# Minibinder mutations against a nuclear transport factor 2 family protein

The target is a nuclear transport factor 2 family protein from Rhodobacterales.

Target sequence: MKHLILTTVLLAAPAATLADSAREIVTEGLAAVFVKRDLDTINRLFSEDYIQHNPMFPNGLDTLRGFAATSPPGFRYQIGNVIADEEQGLVAVHFRVEGFGPEPMIGVDMFRVADGRIVEHWDVLQPEVTDTVSGNPMWTPAEWPDPEAGSDARLDRPWFLADNRHARPMGKTLR

Starting binder sequence: MEEEKEYLEKLMEKYKDDPEALRKALVGYLIVIGAMAKGGKISKSSAKKLKKIIKKLIEKLEKE

Predicted starting complex, target first:
């Protein structure tokens, strides 16, 4: 007497590839804060329980909203190399920031992504030195990804001009 | 100090017809001013004076 054995092991493979990567979430989140200044995207991509380890900032989203809404004159944040461990949800971003202190700073931002949201942040920074012993700069700039993925139309405009779904300019006078 | 006052005036003008957006921007500016003072971009005494002005503006907006 034989039973019909139709046991299918459907432990499919990488369902994780169906969601945005941690790299994509972090780069879009940073662009929403510093380039697009898009409060709706910040609220979508960052956890309300956002844990902050920078000694100057509180937990939560108020700091990010402050940078998005009211960036100081002459402030600029630029990304460089991005390194992601997708299995742990850890993303490190080599960056340059200017207009925040007396000199430009080079640093590494590190983020933890969980459940499709940015939940935790650490950083280290040091003053930029341009006259280096090696002659090499301290960092290598990269371009921001185009989050709207339109082939031609979006590539012809600065990133922060793409935030025009609301009729409220955010005081951007920089080019 | 002069740059910070000029920025505050521009912010107030930009959002004069949207008090909730203005309140959010002022709260964010308080945090950023504090960080700039700790980082040395502005003096601590200038930051303290500007924060007092901004906090009073936030309080007025919350009464509306």
């Amino acid at each position: 007497m034989k039973h019909l054995i139709l046991t299918t092991v459907l432990l499919a493979a990488p369902a994780a590839t169906l969601a945005d990567s941690a790299r994509e979430i972090v780069t879009e989140g940073l662009a929403a804060v510093f380039v697009k200044r898009d409060l709706d995207t910040i609220n979508r991509l960052f956890s309300e329980d956002y844990i902050q380890h920078n000694p100057m900032f509180p937990n939560g989203l108020d700091t990010l909203r402050g940078f998005a809404a009211t960036s100081p004159p002459g402030f600029r944040y630029q990304i460089g190399n991005v390194i992601a461990d997708e299995e742990q949800g850890l993303v490190a971003v080599h960056f340059r920031v200017e207009g925040f202190g007396p000199e430009p700073m080079i640093g590494v931002d590190m983020f933890r992504v969980a459940d499709g949201r940015i939940v935790e942040h650490w950083d280290v920074l040091q003053p930029e030195v341009t006259d280096t012993v090696s002659g090499n700069p301290m960092w290598t700039p990269a371009e921001w990804p185009d989050p709207e993925a339109g082939s031609d139309a979006r590539l012809d405009r600065p990133w922060f001009l793409a935030d025009n779904r609301h009729a409220r300019p955010m005081g951007k006078t920089l080019r | 100090m002069e740059e910070e006052k000029e920025y505050l005036e521009k912010l107030m003008e930009k959002y004069k017809d949207d008090p909730e957006a203005l309140r959010k921007a002022l709260v964010g500016y308080l945090i950023v001013i504090g960080a700039m003072a700790k980082g040395g971009k502005i003096s601590k005494s200038s930051a303290k004076k500007l924060k007092k002005i901004i906090k009073k503006l936030i309080e007025k907006l919350e009464k509306e």

All structures and binding effects described here were computed, and none has been tested experimentally.

## The C-terminal end of helix 2

The first mutant carried Gly39→Met in the binder's helix 2. The starting design could not be placed reliably on the target, so Gly39 had no contacts to assign. The change was predicted to help binding greatly. Met39 lay against the target's Met56, Phe100 and Met105. Glycine has no side chain to offer such a hydrophobic cluster, whereas a long, flexible methionine probably gave the helix an anchor there. This mutant became the running best.

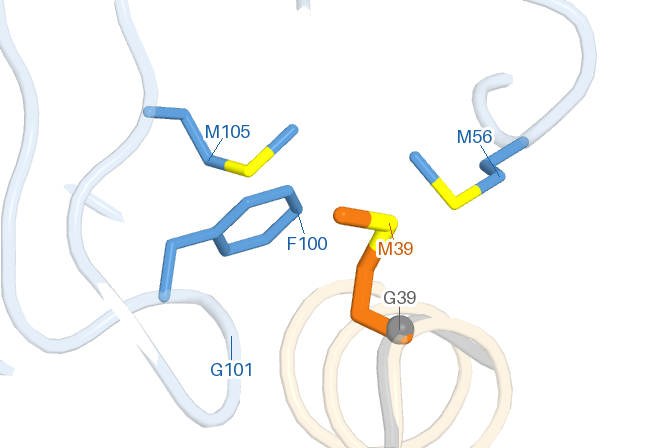
Gly39→Met beside target Met56, Phe100, Gly101 and Met105, with the old side chain in gray, the new one in orange and target residues in blue. Throughout, dashed lines are the polar contacts of just the one model drawn; the description keeps to bonds found in a majority of the models.

## Along helix 1

Tyr7→Gln replaced a helix 1 residue that hydrogen-bonded to the backbone of target Ser71. This variant was predicted to be a stronger binder than the running best. Gln7 retained the bond and also settled against target Ser71, Pro72 and Pro73. A slimmer polar side chain may have fitted this loop more easily than an aromatic ring. The mutation was carried forward.

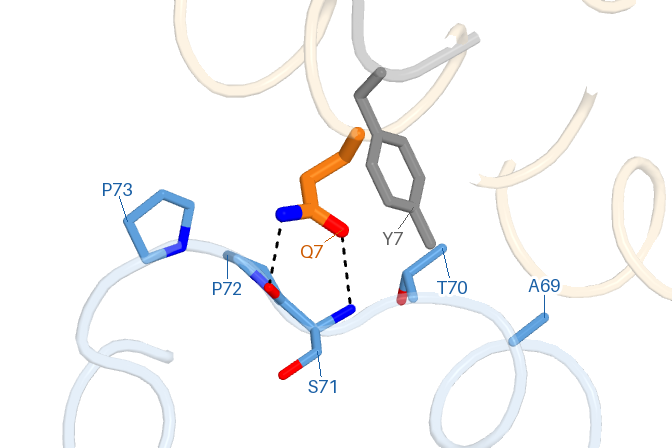
Tyr7→Gln beside the target stretch from Ala69 to Pro73.

One turn along the helix, Leu11→Ile altered a side chain resting on target Ala69. The change increased the binder's predicted affinity. Ile11 still touched Ala69, while the binder's Lys14 gained a hydrogen bond to the backbone of target Arg37 and its Tyr15 reached Ala69. Moving the side chain's branch closer to the backbone may have reseated the helix enough to engage these neighbors. Ile11 joined the running best.

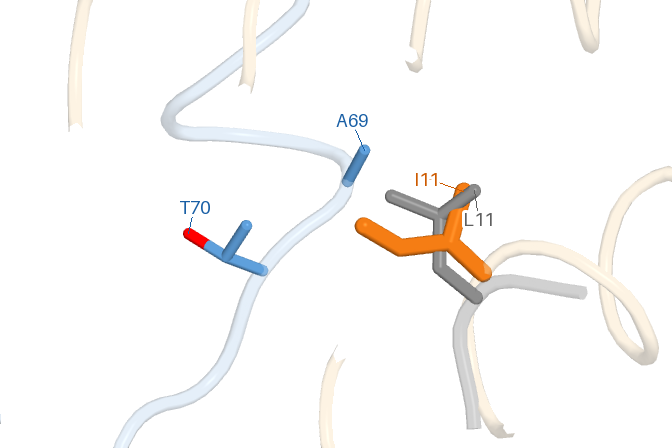
Leu11→Ile with target Ala69 and Thr70.

Met1→Pro was evaluated at the binder's N-terminus, where methionine made no lasting contact with the target. This binder was expected to bind about as strongly as the running best. Proline made no lasting contact either, which probably explains the indifference. Met1 was retained.

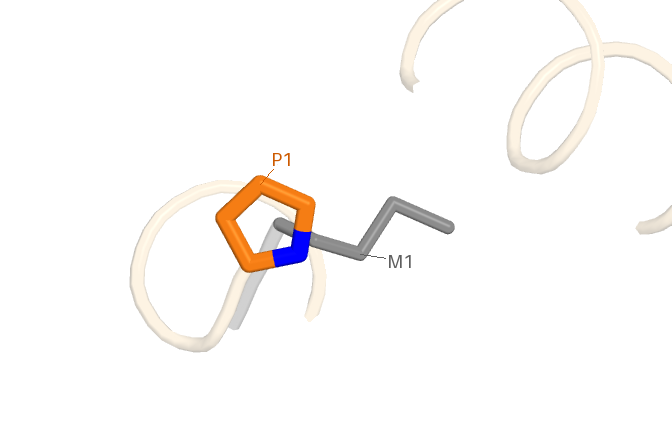
Met1→Pro, with no target residue near enough to be drawn.

## Side chains on helices 1 and 2

Met39→Gly returned position 39 to its original residue, removing the side chain that lay against target Met56, Phe100 and Met105. The change was predicted to hurt binding. Gly39 only grazed target Gly101 and Pro102, and the binder's Lys41 lost its contact with target Gly99. Even with the revised helix 1, the interface appeared to depend on hydrophobic bulk here, so Met39 stayed.

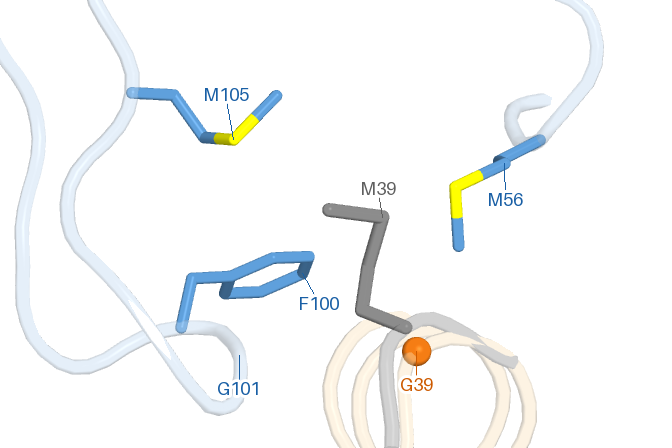
Met39→Gly with target Met56, Phe100, Gly101 and Met105.

Glu6→Lys reversed the charge of a helix 1 residue that had no persistent partner on the target. In predicted binding, this variant was essentially no different from the running best. Lys6 found no partner either, suggesting that the target was insensitive to charge at this position. The mutation was not adopted.

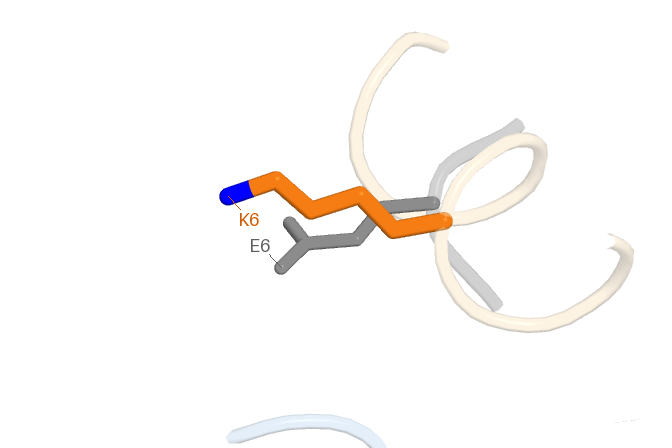
Glu6→Lys, with no target residue within drawing range.

Ala35→His enlarged a helix 2 residue nestled against target Met56, Phe57 and Phe100. The change decreased the binder's computed affinity. His35 kept both phenylalanine contacts and hydrogen-bonded to the Phe100 backbone, but lost Met56. The binder's Met39 gained a contact with target Gly101, and its Lys41 a hydrogen bond to that residue's backbone. However, binder Gln7, Tyr15 and Met36 parted from target Pro72, Ala69 and Phe100, respectively. The larger, polar ring probably shifted the binder at a cost the new bonds could not repay. Ala35 was kept.

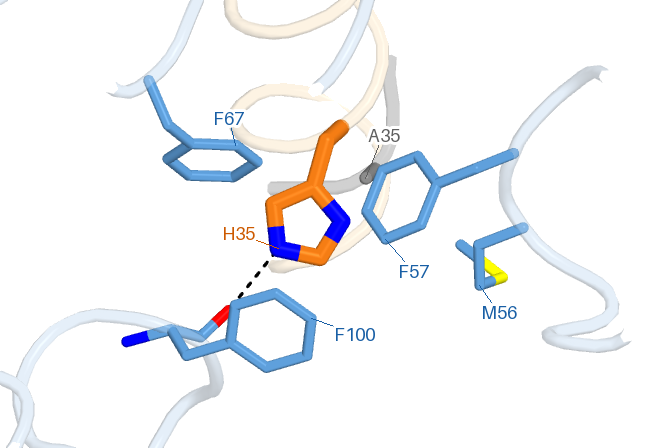
Ala35→His among target Met56, Phe57, Phe67 and Phe100.

## The loop after helix 2

Lys41→Leu changed a binder loop residue that ran along target Gly99, Phe100 and Gly101. This binder was predicted to bind much more weakly than the running best. Leu41 touched only Gly101. The losses spread into helix 2, where Ala35 came away from target Met56 and Phe100, and Met36 from Phe100. Lysine's long, unbranched chain may have lain along the glycine-rich target loop in a way that branched leucine could not. The mutant was set aside.

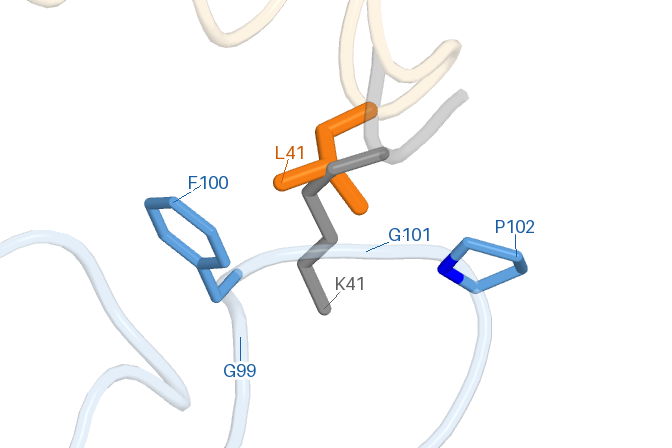
Lys41→Leu against target Gly99, Phe100, Gly101 and Pro102.

The next mutant combined Lys10→Glu with Lys41→Ala. Lys10, in helix 1, had no steady hold on the target, while Lys41 spanned target Gly99 to Gly101. Together, the changes were predicted to hurt binding. Glu10 remained unengaged, and Ala41 kept Phe100 and Gly101 but did not reach Gly99. Lost reach at position 41 was a plausible cause, though the charge reversal at position 10 could also have contributed. Neither mutation was kept.

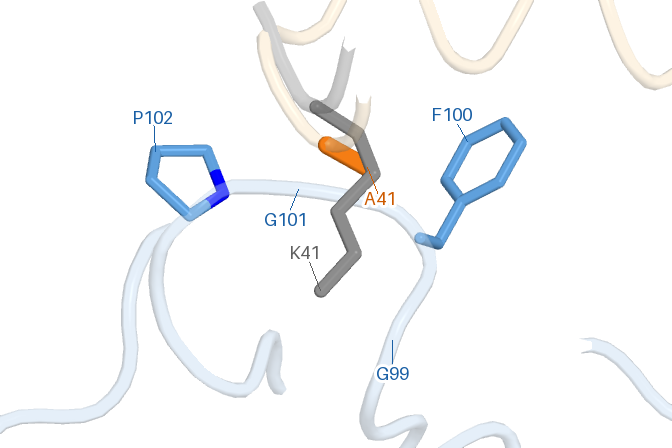
Lys41→Ala, one of the paired mutations, with target Gly99 through Pro102.

## The helices and their connecting loop

Lys14→Phe replaced the helix 1 lysine that hydrogen-bonded to the backbone of target Arg37. The variant was modeled as a far weaker binder than the running best. Phe14 formed no stable contact. The binder's Gln7 also lost both its hydrogen bond and its packing at target Ser71, and its Ile31 left target Phe57. A phenyl ring cannot donate the bond that lysine made, and the wider losses suggested that it also disturbed how the binder sat. Lys14 remained.

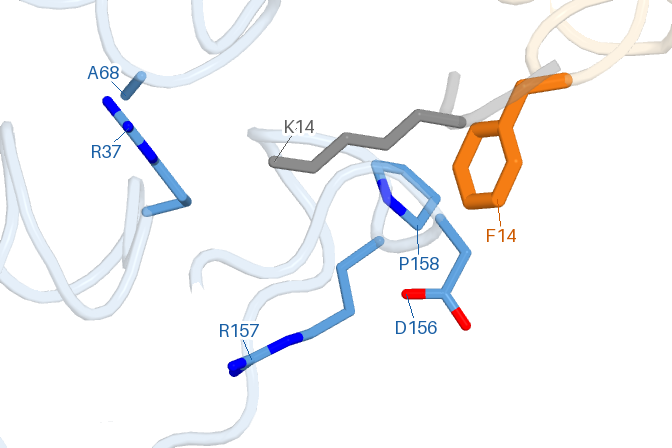
Lys14→Phe near target Arg37, Ala68, Asp156, Arg157 and Pro158.

Val32→Thr altered a helix 2 side chain seated on target Gly66 and Phe67. The change sharply decreased the binder's predicted affinity. Thr32 touched the same two residues, so the contacts alone did not explain the drop. Threonine is close to valine in shape but has a hydroxyl in place of a methyl, and burying that polar group without a hydrogen-bond partner may have been costly. Val32 was retained.

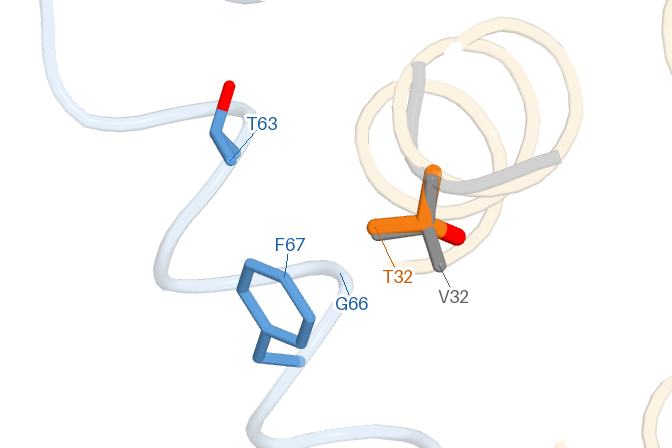
Val32→Thr with target Thr63, Gly66 and Phe67.

Lys41→Ala was evaluated together with Ile58→Leu. Lys41 lay along target Gly99, Phe100 and Gly101, whereas Ile58, in helix 3, had no regular contact with the target. This binder was expected to bind more weakly than the running best. Ala41 again missed Gly99, and Leu58 stayed out of the interface. Alanine was never tested alone, but the two double mutants and the leucine mutant all pointed toward a preference for lysine at position 41. The running best was unchanged.

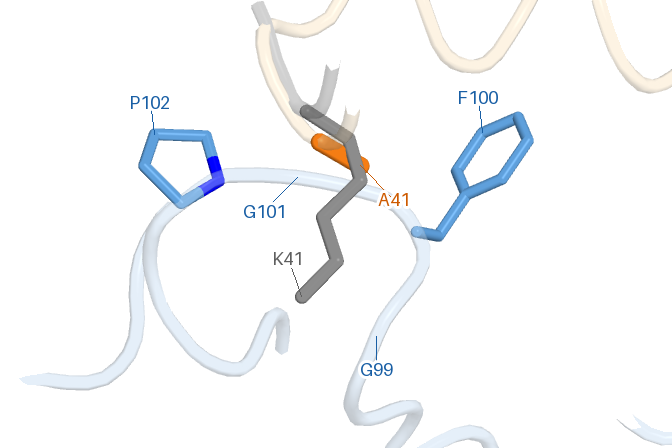
Lys41→Ala, from the mutant also carrying Ile58→Leu, beside target Gly99 through Pro102.

## Helix 1 at the target's Ser71 loop

Gln7→Phe replaced the glutamine that hydrogen-bonded to the backbone of target Ser71 and, in the running best, leaned on Ser71 and Pro72. The change was predicted to hurt binding severely. Phe7 touched target Thr70, Ser71 and Pro72 but made no hydrogen bond. The binder's Ile11 gained target Thr70 and its Met36 gained target Pro72, while its Lys14 lost the bond to the target's Arg37 backbone. Extra packing apparently could not make up for the lost polar contacts, and the mutant was dropped.

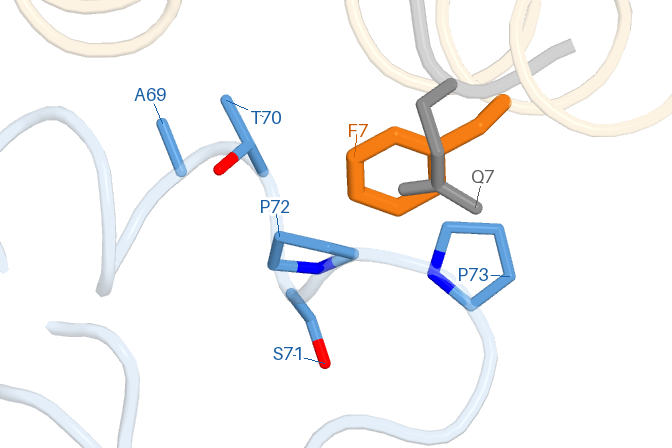
Gln7→Phe along target Ala69, Thr70, Ser71, Pro72 and Pro73.

Gln7→Leu put a nonpolar side chain of similar size in place of the same glutamine, with its contacts to target Ser71 and Pro72. This variant was a weaker predicted binder than the running best. Leu7 touched only Pro72. The binder's Ile11 picked up target Thr70, and its Met39 lost target Met105. Position 7 seemed to need both polarity and a slim shape: leucine and phenylalanine could not bond to Ser71, and tyrosine could but was bulky. Gln7 stayed.

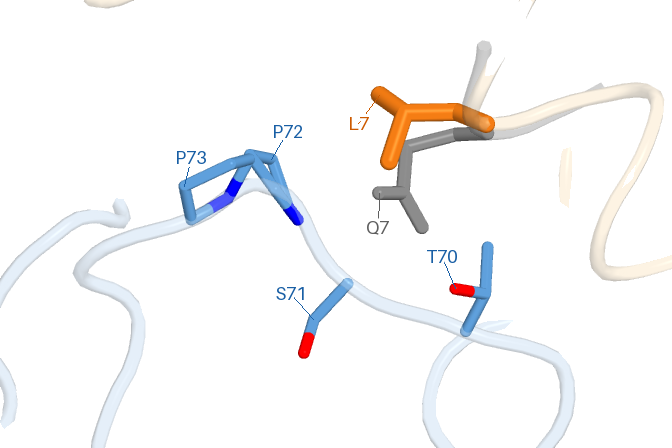
Gln7→Leu beside target Thr70 through Pro73.

## Helix 2 at the target's Phe100

Met36→Gln changed a helix 2 residue that rested on target Phe100. The change did not appreciably alter the binder's computed affinity. Gln36 kept that contact and added hydrogen bonds to the backbones of target Gly99 and Phe100, while the binder's Met39 gained target Gly101. The new bonds may only have offset the cost of removing water from a polar amide. Met36 was left in place.

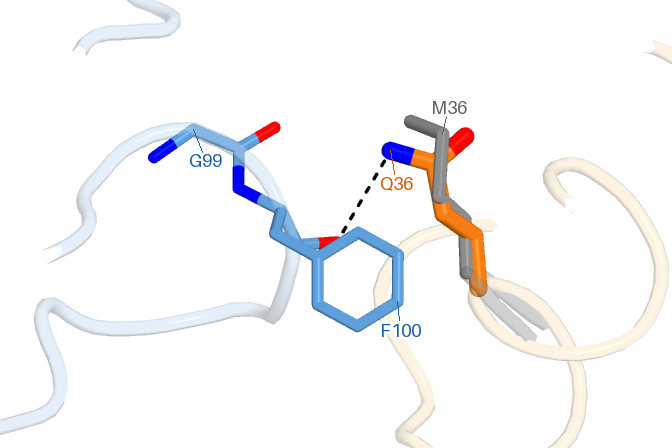
Met36→Gln with target Gly99 and Phe100.

Leu22→Ile and Met36→Leu were evaluated together in helix 2. Leu22 had no sustained contact with the target, and Met36 rested on target Phe100. This binder was predicted to bind more strongly than the running best. Ile22 remained unengaged, while Leu36 touched both Pro72 and Phe100 of the target.

Helix 1 also changed partners. Its Glu4 formed a backbone hydrogen bond to target Thr70 and touched target Ser71, and its Gln7 gained a hydrogen bond to target Arg37. Gln7 gave up its packing against Ser71 and Pro72, and Lys14 lost its bond to the Arg37 backbone. Leucine bridging two target loops was a plausible source of the gain, but an indirect effect of Ile22 could not be excluded. Both mutations were carried forward.

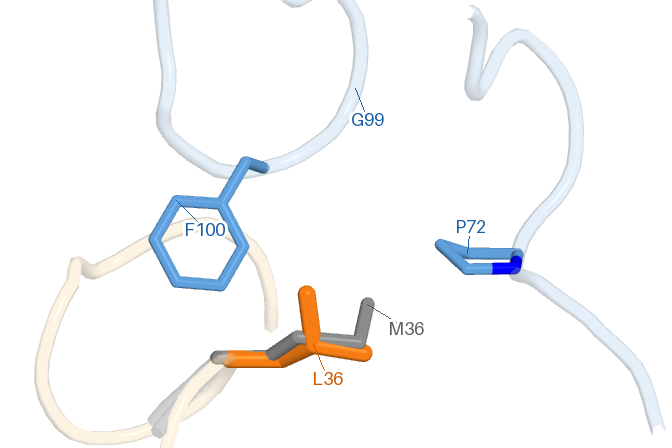
Met36→Leu, one of the paired mutations, with target Pro72, Gly99 and Phe100.

## What the predictions favor

That double mutant was the best design overall. It differed from the start by Tyr7→Gln, Leu11→Ile, Leu22→Ile, Met36→Leu and Gly39→Met, had a confidently modeled interface, and was predicted to bind far better.

Final binder sequence: MEEEKEQLEKIMEKYKDDPEAIRKALVGYLIVIGALAKMGKISKSSAKKLKKIIKKLIEKLEKE

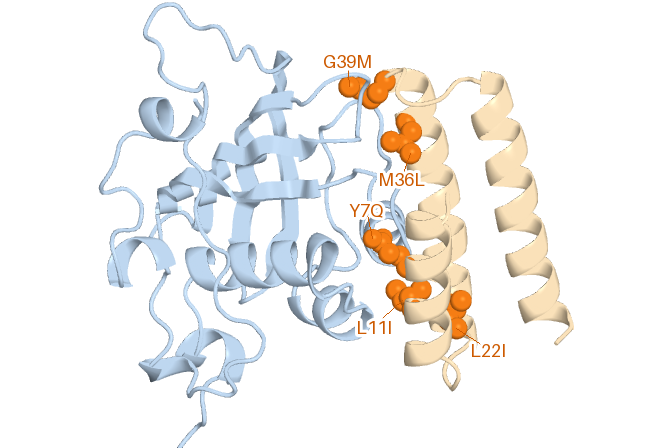
The final complex, with the target in pale blue, the binder in pale orange and the side chains that differ from the start as orange spheres.

The predictions favored a largely nonpolar face on the binder's helix 2. Valine at position 32 covered target Gly66 and Phe67, a small alanine at 35 fitted against target Met56, Phe57 and Phe100, and a long methionine at 39 reached Met56 and Phe100. Position 36 was more tolerant, accepting methionine or glutamine, with leucine favored in combination with Ile22. Just beyond the helix, lysine at 41 best followed the target's Gly99 to Gly101 loop.

On helix 1, the models favored a slim, polar glutamine at position 7, bonded to target Arg37 and Ser71, and isoleucine at 11 against target Leu39 and Ala69. Lysine was preferred to phenylalanine at 14, although its hydrogen bond was absent from the final model. That model also placed the binder's Lys24 near the like-charged target Arg65, a pairing no mutant tested.

The substitutions to avoid, by these predictions, were aromatic or nonpolar residues at 7, phenylalanine at 14, polar threonine at 32, bulky histidine at 35, glycine at 39, and leucine or probably alanine at 41. The changes tried at positions 1 and 6, which had no steady contact with the target, offered no predicted gain.